# Varying a minibinder against an archaeal MBL fold metallo-hydrolase

Target, an MBL fold metallo-hydrolase from Archaea (possibly one domain of it): MEEELSLIVNLRGELIVVSGCSHRGVVNTVKYAMAVTGVPNVRAVIGGLHLMIFSEKRVARTIEELAKLEVKEFYIGHCTGEKAIKQFKSAFGEVVHRTKSGMVITL

Starting binder: GPGTVTVIFISNVDVRVRVELENMRTGKVQTRRADIAGDDKPHPVVLEDEDRDNPVDLRIFVRDVKTGKIFVLELRKKN

Folding the sequences together gives this model.
């Protein structure tokens, strides 16, 4: 059984979704956040996303779904995987930020 | 209000958290503690900055009490 903690910060009609290593998947976590809060605006997704084990096709589908949800910025860590990070940067450009341990995220 | 911050926890294990909201302009800190059930349901923790007239620079600290792991988020004026 895998321990998972996600948190959702709601401020000024915008959501910041912090996802750990998630078997739920980041898309499902964001959709759930929107549903439970009634807030449609996702300012940022933060976390490792843990996409390194998935195929390029699976990552591309994840990116497509996140784009449909209109997520504005991504803060993603090393455990996302180098290939997946490149796919994110190719799709979203400069709104994709790499994180490191202990980083303070400023929005 | 404009200074209200809601932190919603969703967890599959029981976790004890400490959430702190710092108003970076005044240095005042509000602290909330909560036991979050590991039921995959939303568990809100609400903090309210008393400096309500304008957007303020806020820092949010979320700490897992057992492990000491911490997440820090700064929220700045939009624009």
């Amino acid at each position: 059984m895998e321990e998972e903690l996600s948190l959702i910060v709601n401020l000024r009609g915008e959501l910041i979704v912090v996802s750990g290593c998630s078997h739920r998947g980041v898309v499902n976590t964001v959709k759930y956040a929107m549903a439970v809060t009634g807030v449609p605006n996702v300012r940022a997704v933060i976390g490792g996303l843990h996409l390194m084990i998935f195929s390029e096709k699976r990552v591309a589908r994840t990116i497509e779904e996140l784009a449909k949800l209109e997520v504005k910025e991504f803060y993603i860590g090393h455990c996302t995987g180098e290939k997946a990070i490149k796919q994110f940067k190719s799709a979203f450009g400069e709104v994709v930020h790499r994180t490191k341990s202990g980083m303070v995220i400023t929005l | 209000g404009p200074g209200t911050v809601t932190v919603i926890f969703i967890s599959n294990v029981d976790v004890r958290v400490r959430v702190e909201l710092e108003n970076m302009r005044t240095g005042k800190v509000q602290t909330r503690r909560a036991d979050i059930a590991g039921d995959d349901k939303p568990h809100p923790v609400v903090l309210e900055d008393e400096d309500r007239d304008n957007p303020v620079d806020l820092r949010i600290f979320v700490r897992d009490v057992k492990t000491g792991k911490i997440f820090v988020l700064e929220l700045r004026k939009k624009n």

All structures and binding effects described here are model predictions, and none is an experimental finding.

## The binder loop around positions 49 and 52

The first variant carried R52P, in a binder loop where the arginine had no steady contact with the target. The predicted call was better than the starting design. The proline made no steady contact either, but binder D49 gained a salt bridge with target R12, and binder L58 packed against target L11, while binder L73 lost target V9. Proline restricts the backbone, so it may have held the loop in a shape that presented D49 to the target. This variant became the parent.

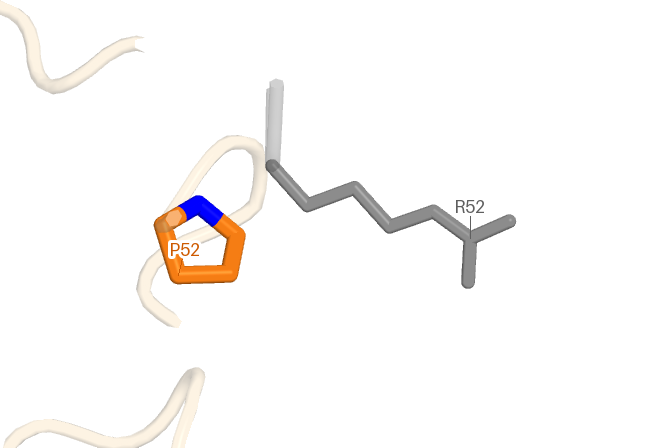
R52P with the old binder laid onto the new pose, the old side chain gray and the new one orange; target residues, blue in these close-ups, are too distant to appear here. Throughout, dashed lines are the polar contacts of just the one model drawn; a bond that most other predictions lack is treated as absent in the text.

D49W replaced the aspartate that now paired with target R12. The result was likely a poorer binder than the parent. The tryptophan found no steady partner, and the backbone of binder V56 also lost a hydrogen bond to target R12. A large neutral ring apparently could not substitute for a negative charge beside that arginine.

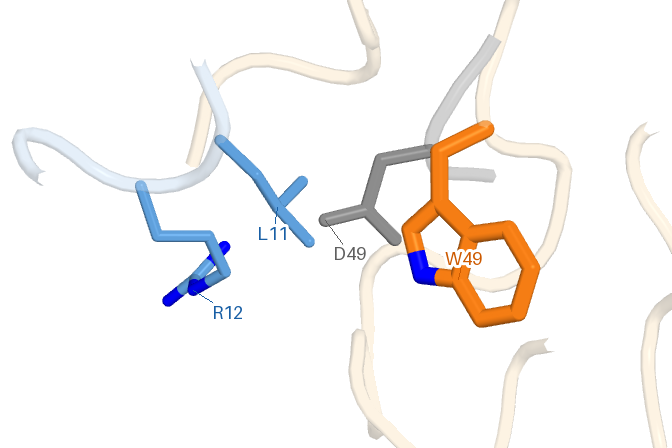
D49W with target L11 and R12.

## The first strand and the loop after it

I10N changed an isoleucine in the binder's first strand that made a backbone hydrogen bond with target S6 and packed against Y32, on a target helix. The modelled grip on the target loosened. The asparagine kept both contacts and added a hydrogen bond to target Y32, but binder P42 lost its packing on that tyrosine, and the bond from binder V56 to target R12 disappeared. An amide pays a price for leaving water, and the new hydrogen bond probably did not make up for the lost hydrophobic surface.

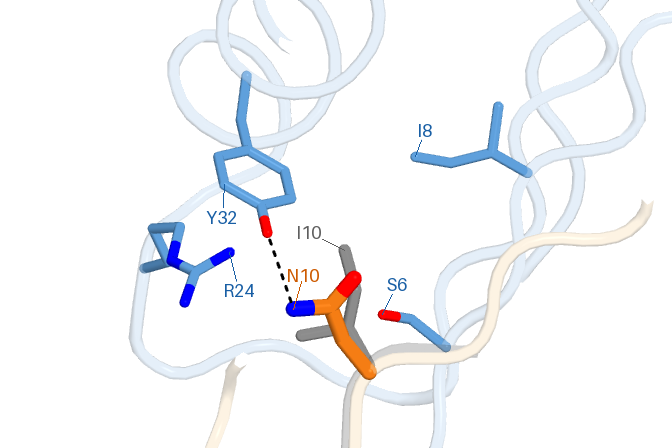
I10N with target S6, I8, R24 and Y32.

I10A replaced the same isoleucine, the one resting on target Y32, with alanine. Predicted binding was much weaker than the parent's. The backbone bond to target S6 survived, but the methyl group no longer reached the tyrosine. Binder V7 gained target V9, and binder V56 again lost its bond. The size of the drop suggests that side-chain packing at position 10 mattered greatly, even with the backbone pairing intact.

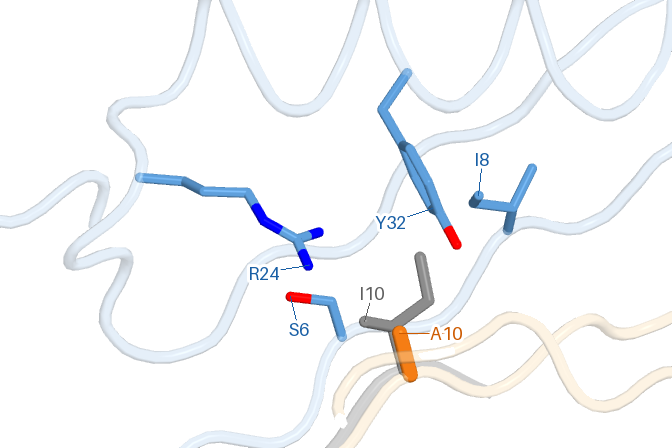
I10A with target S6, I8, R24 and Y32.

V13R lay in the loop after that strand, where the valine packed against target E3. The variant's predicted grip was looser than before. The arginine still packed on target E3 but formed no salt bridge with it, and binder D64 ended up near that glutamate, bringing like charges together. Binder D49 and V56 both lost target R12. These changes may have outweighed the gains, which included a salt bridge between binder K78 and target E73. An opposite charge nearby did not guarantee an ion pair.

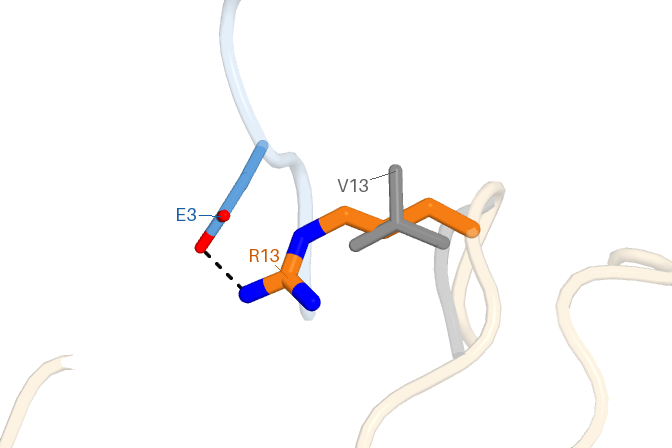
V13R with target E3.

## The two strands that pair with the target

R76K changed a residue in the binder's sixth strand that packed against target L107 and shared a backbone hydrogen bond with it. The variant was predicted to bind as strongly as the parent. The lysine kept both contacts and also touched target T106. Both side chains are long and positively charged, and the backbone bond needs neither in particular, which probably explains the tie. The parent kept its arginine.

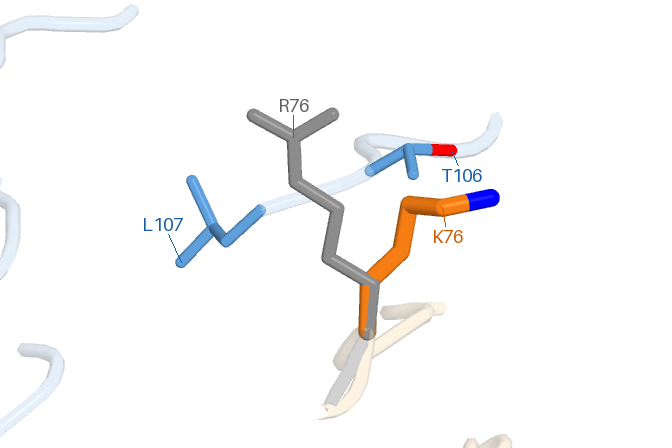
R76K with target T106 and L107.

V7L enlarged a first-strand valine that packed on target L7. The computed call was no difference. The leucine touched both L7 and V9 of the target, while binder V62 lost its contact with target L7. The extra carbon seems to have redistributed the hydrophobic packing without improving it, and the replacement was not carried forward.

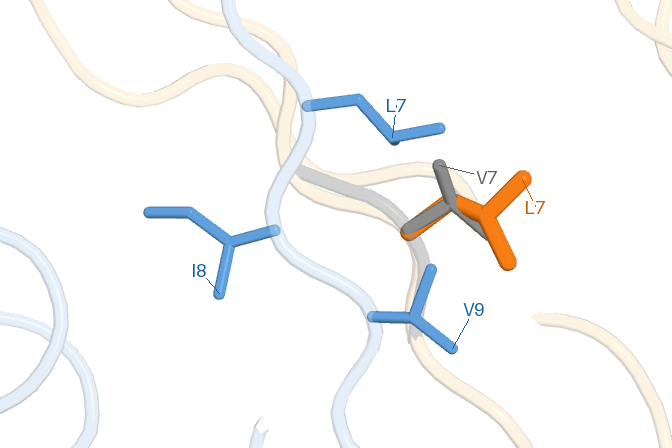
V7L with target L7, I8 and V9.

I10M returned to the isoleucine that paired with target S6 and leaned on target Y32. It gave what was likely a poorer binder than the parent. The methionine kept those contacts and reached target I8 as well, though binder V56 lost its bond to target R12. Taken with the asparagine and alanine variants, this suggests that the site preferred isoleucine's particular combination of bulk, hydrophobicity and shape. Isoleucine branches next to the backbone, which suits a strand, whereas methionine is unbranched and flexible.

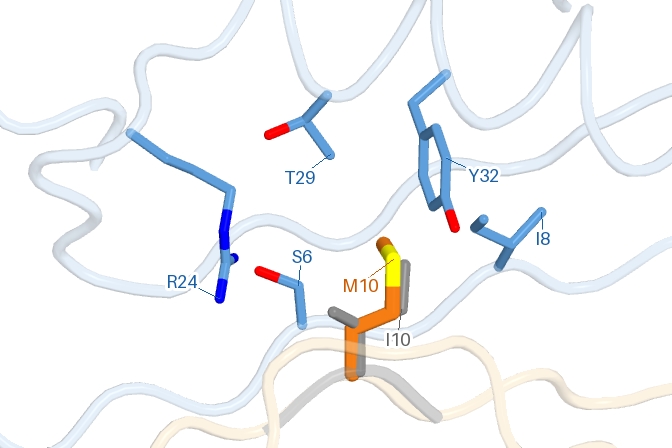
I10M with target S6, I8, R24, T29 and Y32.

I8W replaced a first-strand isoleucine that met target I8 through both backbone hydrogen bonding and side-chain packing. The grip on the target was predicted to loosen. The tryptophan retained these contacts and extended to V36 and T37 on the target helix. The ring may have been too bulky to sit comfortably there, although the contacts did not show why. The only loss was the bond from binder V56 to target R12, which had vanished in several unrelated variants and so offered little explanation.

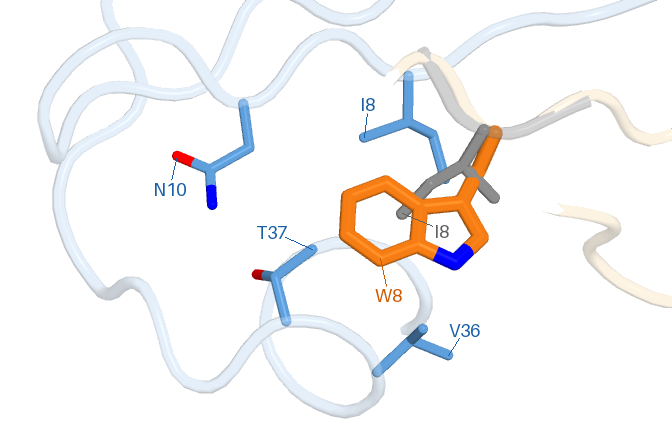
I8W with target I8, N10, V36 and T37.

V5T changed a valine, early in the same strand, that packed on target L11. Binding after this replacement was computed to be weaker. The threonine still touched the leucine, but the salt bridge between binder D49 and target R12 was lost. Threonine has nearly the shape of valine, with a hydroxyl in place of a methyl, so the likely cost was a polar group set against a hydrophobic side chain.

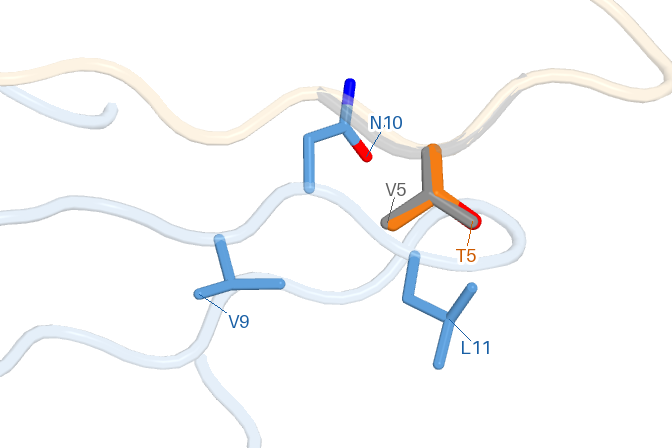
V5T with target V9, N10 and L11.

## The binder loop at position 40

D40S replaced a loop aspartate that formed a salt bridge with target R24. The variant's modelled grip was looser than the parent's. The serine only grazed target Y32, and binder D49 and V56 both let go of target R12, although binder L73 regained target V9. The simplest reading is that a short neutral side chain could not replace the charge pairing with target R24.

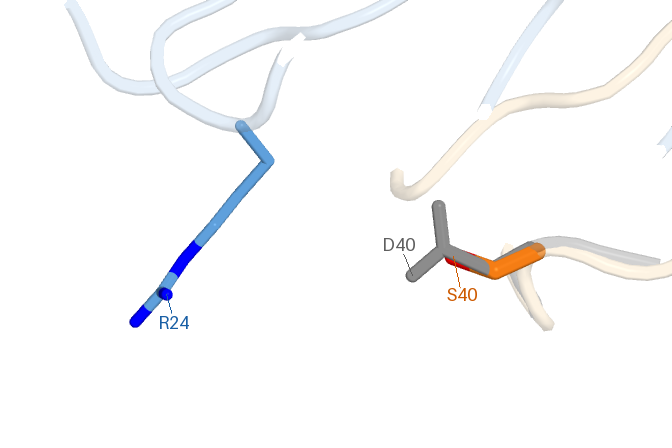
D40S with target R24.

## The sixth strand and the far end of the first

V72T changed a sixth-strand valine that packed on target V104 and made a backbone hydrogen bond with target I105. This variant was predicted to bind more strongly than the parent. The pose shifted, and the threonine merely brushed target G102 and M103. The strand had slid along the target by about two residues, so that binder E74 now paired with target M103 and I105, and binder R76 with target I105 and L107.

Elsewhere, binder V7 moved from target L7 to V9, binder V13 packed on target E4, and the backbone of binder P52 bonded to target R12, while binder N12 gave up target E2 and E3. The gain probably came from the new arrangement as a whole, since the threonine itself touched so little. The variant, carrying R52P/V72T, became the parent.

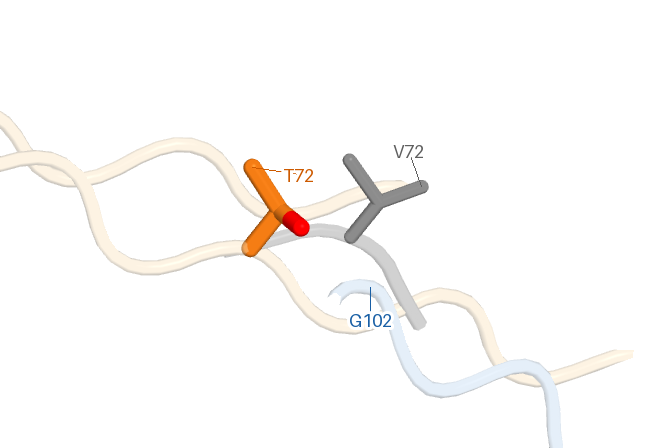
V72T with the old binder laid onto the new pose, shown with target G102.

S11R replaced the serine at the end of the first strand, which hydrogen-bonded to the backbone of target E4. The predicted call was far worse. The arginine made only glancing contact with target E4, L5 and S6, and binder N12 and V13 lost their hold on target E4. The pose shifted, with binder T72 returning to target V104 and I105, the former partners of that position. A long side chain probably could not fit where the small hydroxyl had reached the target backbone, and the disturbance seems to have spread across the interface.

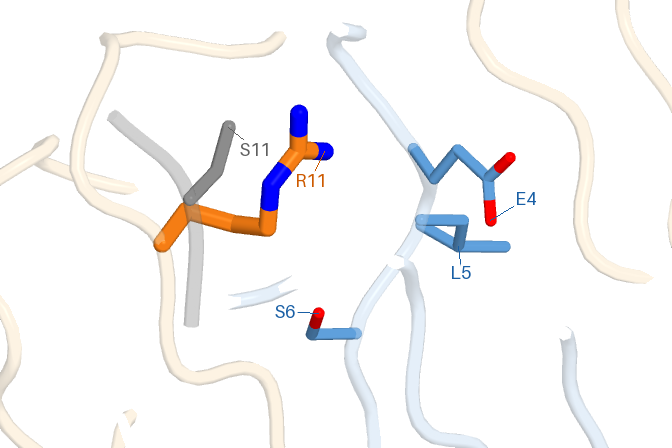
S11R with target E4, L5 and S6.

R76V revisited the sixth-strand arginine, which in this parent packed on target V104 and made backbone hydrogen bonds with target I105 and L107. The variant was likely on par with the parent as a binder. The valine kept the backbone bonds but not the packing, and binder K69 lost contact with target M1. Together with the earlier lysine variant, this suggests that position 76 contributed mainly through its backbone. The arginine stayed.

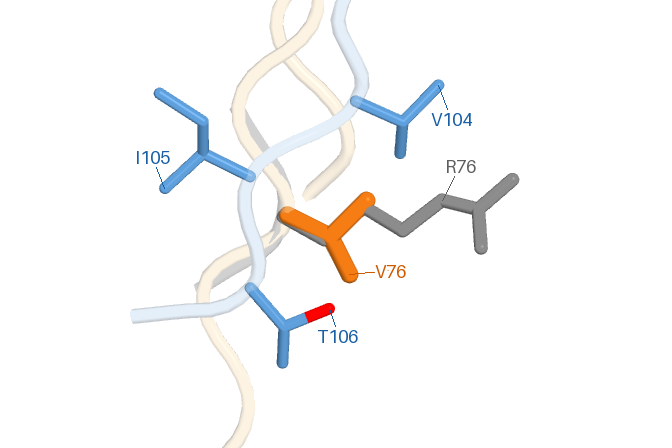
R76V with target V104, I105 and T106.

N12R changed the loop asparagine just after the first strand, which packed on target E4 and shared a backbone hydrogen bond with it. The computed grip on the target loosened. The arginine kept those contacts and added packing and a hydrogen bond with target H23, but the pose shifted. Binder V7 moved from target V9 back to L7, binder F9 and S11 met target L5, and the backbones of binder P52 and N54 lost target R12. The new local contacts may have come at the expense of the fit farther away.

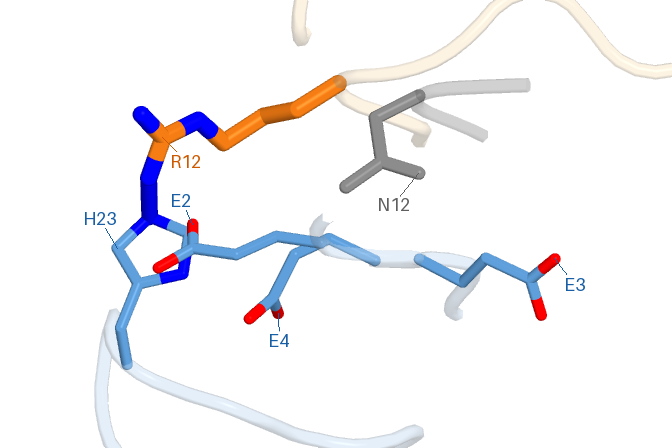
N12R with target E2, E3, E4 and H23.

## The fifth strand and the loop before it

L58A shortened a leucine in the binder's fifth strand that, in this parent, only lightly touched target V9. Predicted binding was about the same. The alanine had no steady target contact, and binder I8 lost its packing on target I8. The leucine had apparently contributed little to this interface, but removing it brought no advantage, so it was retained.

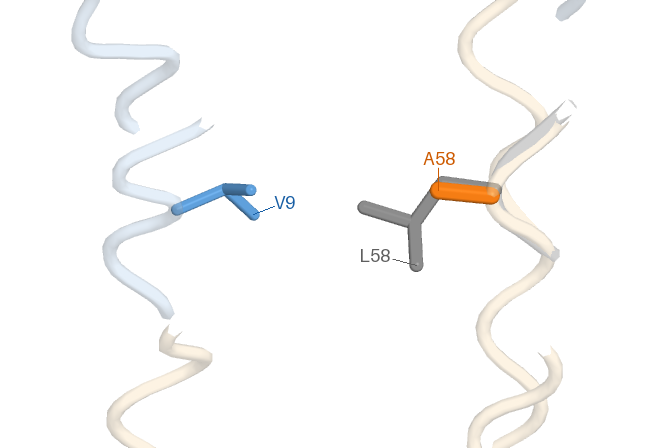
L58A with target V9.

D53R reversed the charge of a binder loop residue that made only marginal contact with target R12. The variant's expected grip was no tighter or looser than before. The arginine had no steady partner, and binder K69 lost target M1. Unlike binder D49, this aspartate had formed no salt bridge, which may be why its charge made so little difference. The parent was unchanged.

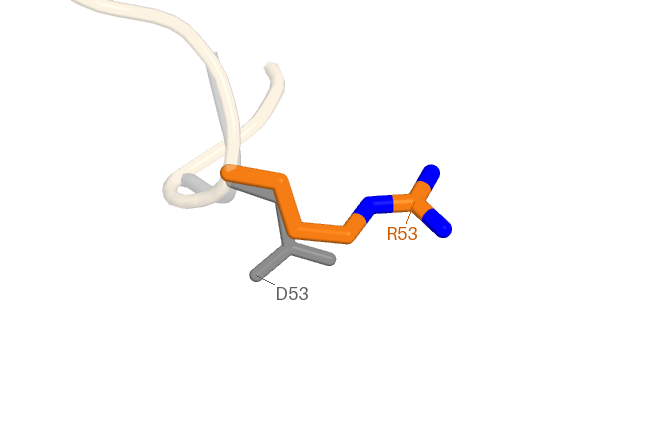
D53R, with no target residue near enough to be drawn.

## What this target wants from a binder

The best design overall carried R52P/V72T. It was predicted to bind far better than the starting design, and its modelled interface was a confident one.

Final binder: GPGTVTVIFISNVDVRVRVELENMRTGKVQTRRADIAGDDKPHPVVLEDEDPDNPVDLRIFVRDVKTGKIFTLELRKKN

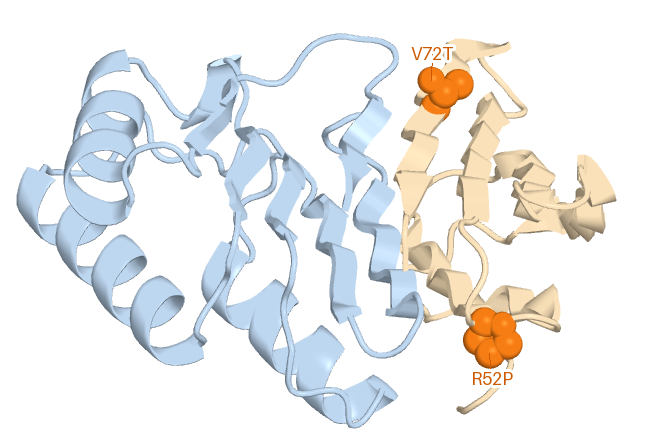
The final complex, with the target pale blue, the binder pale orange and the side chains that differ from the start as orange spheres.

The predictions favor a binder that pairs backbone to backbone with two stretches of the target. Binder T6, I8, I10 and N12 ran along target N10, I8, S6 and E4, while binder E74 and R76 ran along target M103, I105 and L107. Hydrophobic side chains accompanied this pairing, with binder F9 and I60 on target L7, binder F71 on target L5, L7 and V18, and binder L75 on target V9, I16 and I105. These four were never replaced, so their importance is inferred from their contacts alone.

Among the binder positions tested, the predictions favor branched hydrophobic residues in the first strand: valine at 5, valine or leucine at 7, and isoleucine at 8 and especially 10. They favor a small hydrogen-bonding serine at 11, and aspartates at 40 and 49 to meet target R24 and R12. Proline at 52 and threonine at 72 seemed to help indirectly, through loop shape and strand alignment. Positions 53, 58 and 76 tolerated the replacements tried.

The predictions disfavor polar residues at binder positions 5 and 10, a shortened or unbranched side chain at 10, tryptophan at 8, and the loss of either salt-bridging aspartate. They also disfavor arginine at 11, 12 or 13, even though the neighboring stretch of the target is rich in glutamate.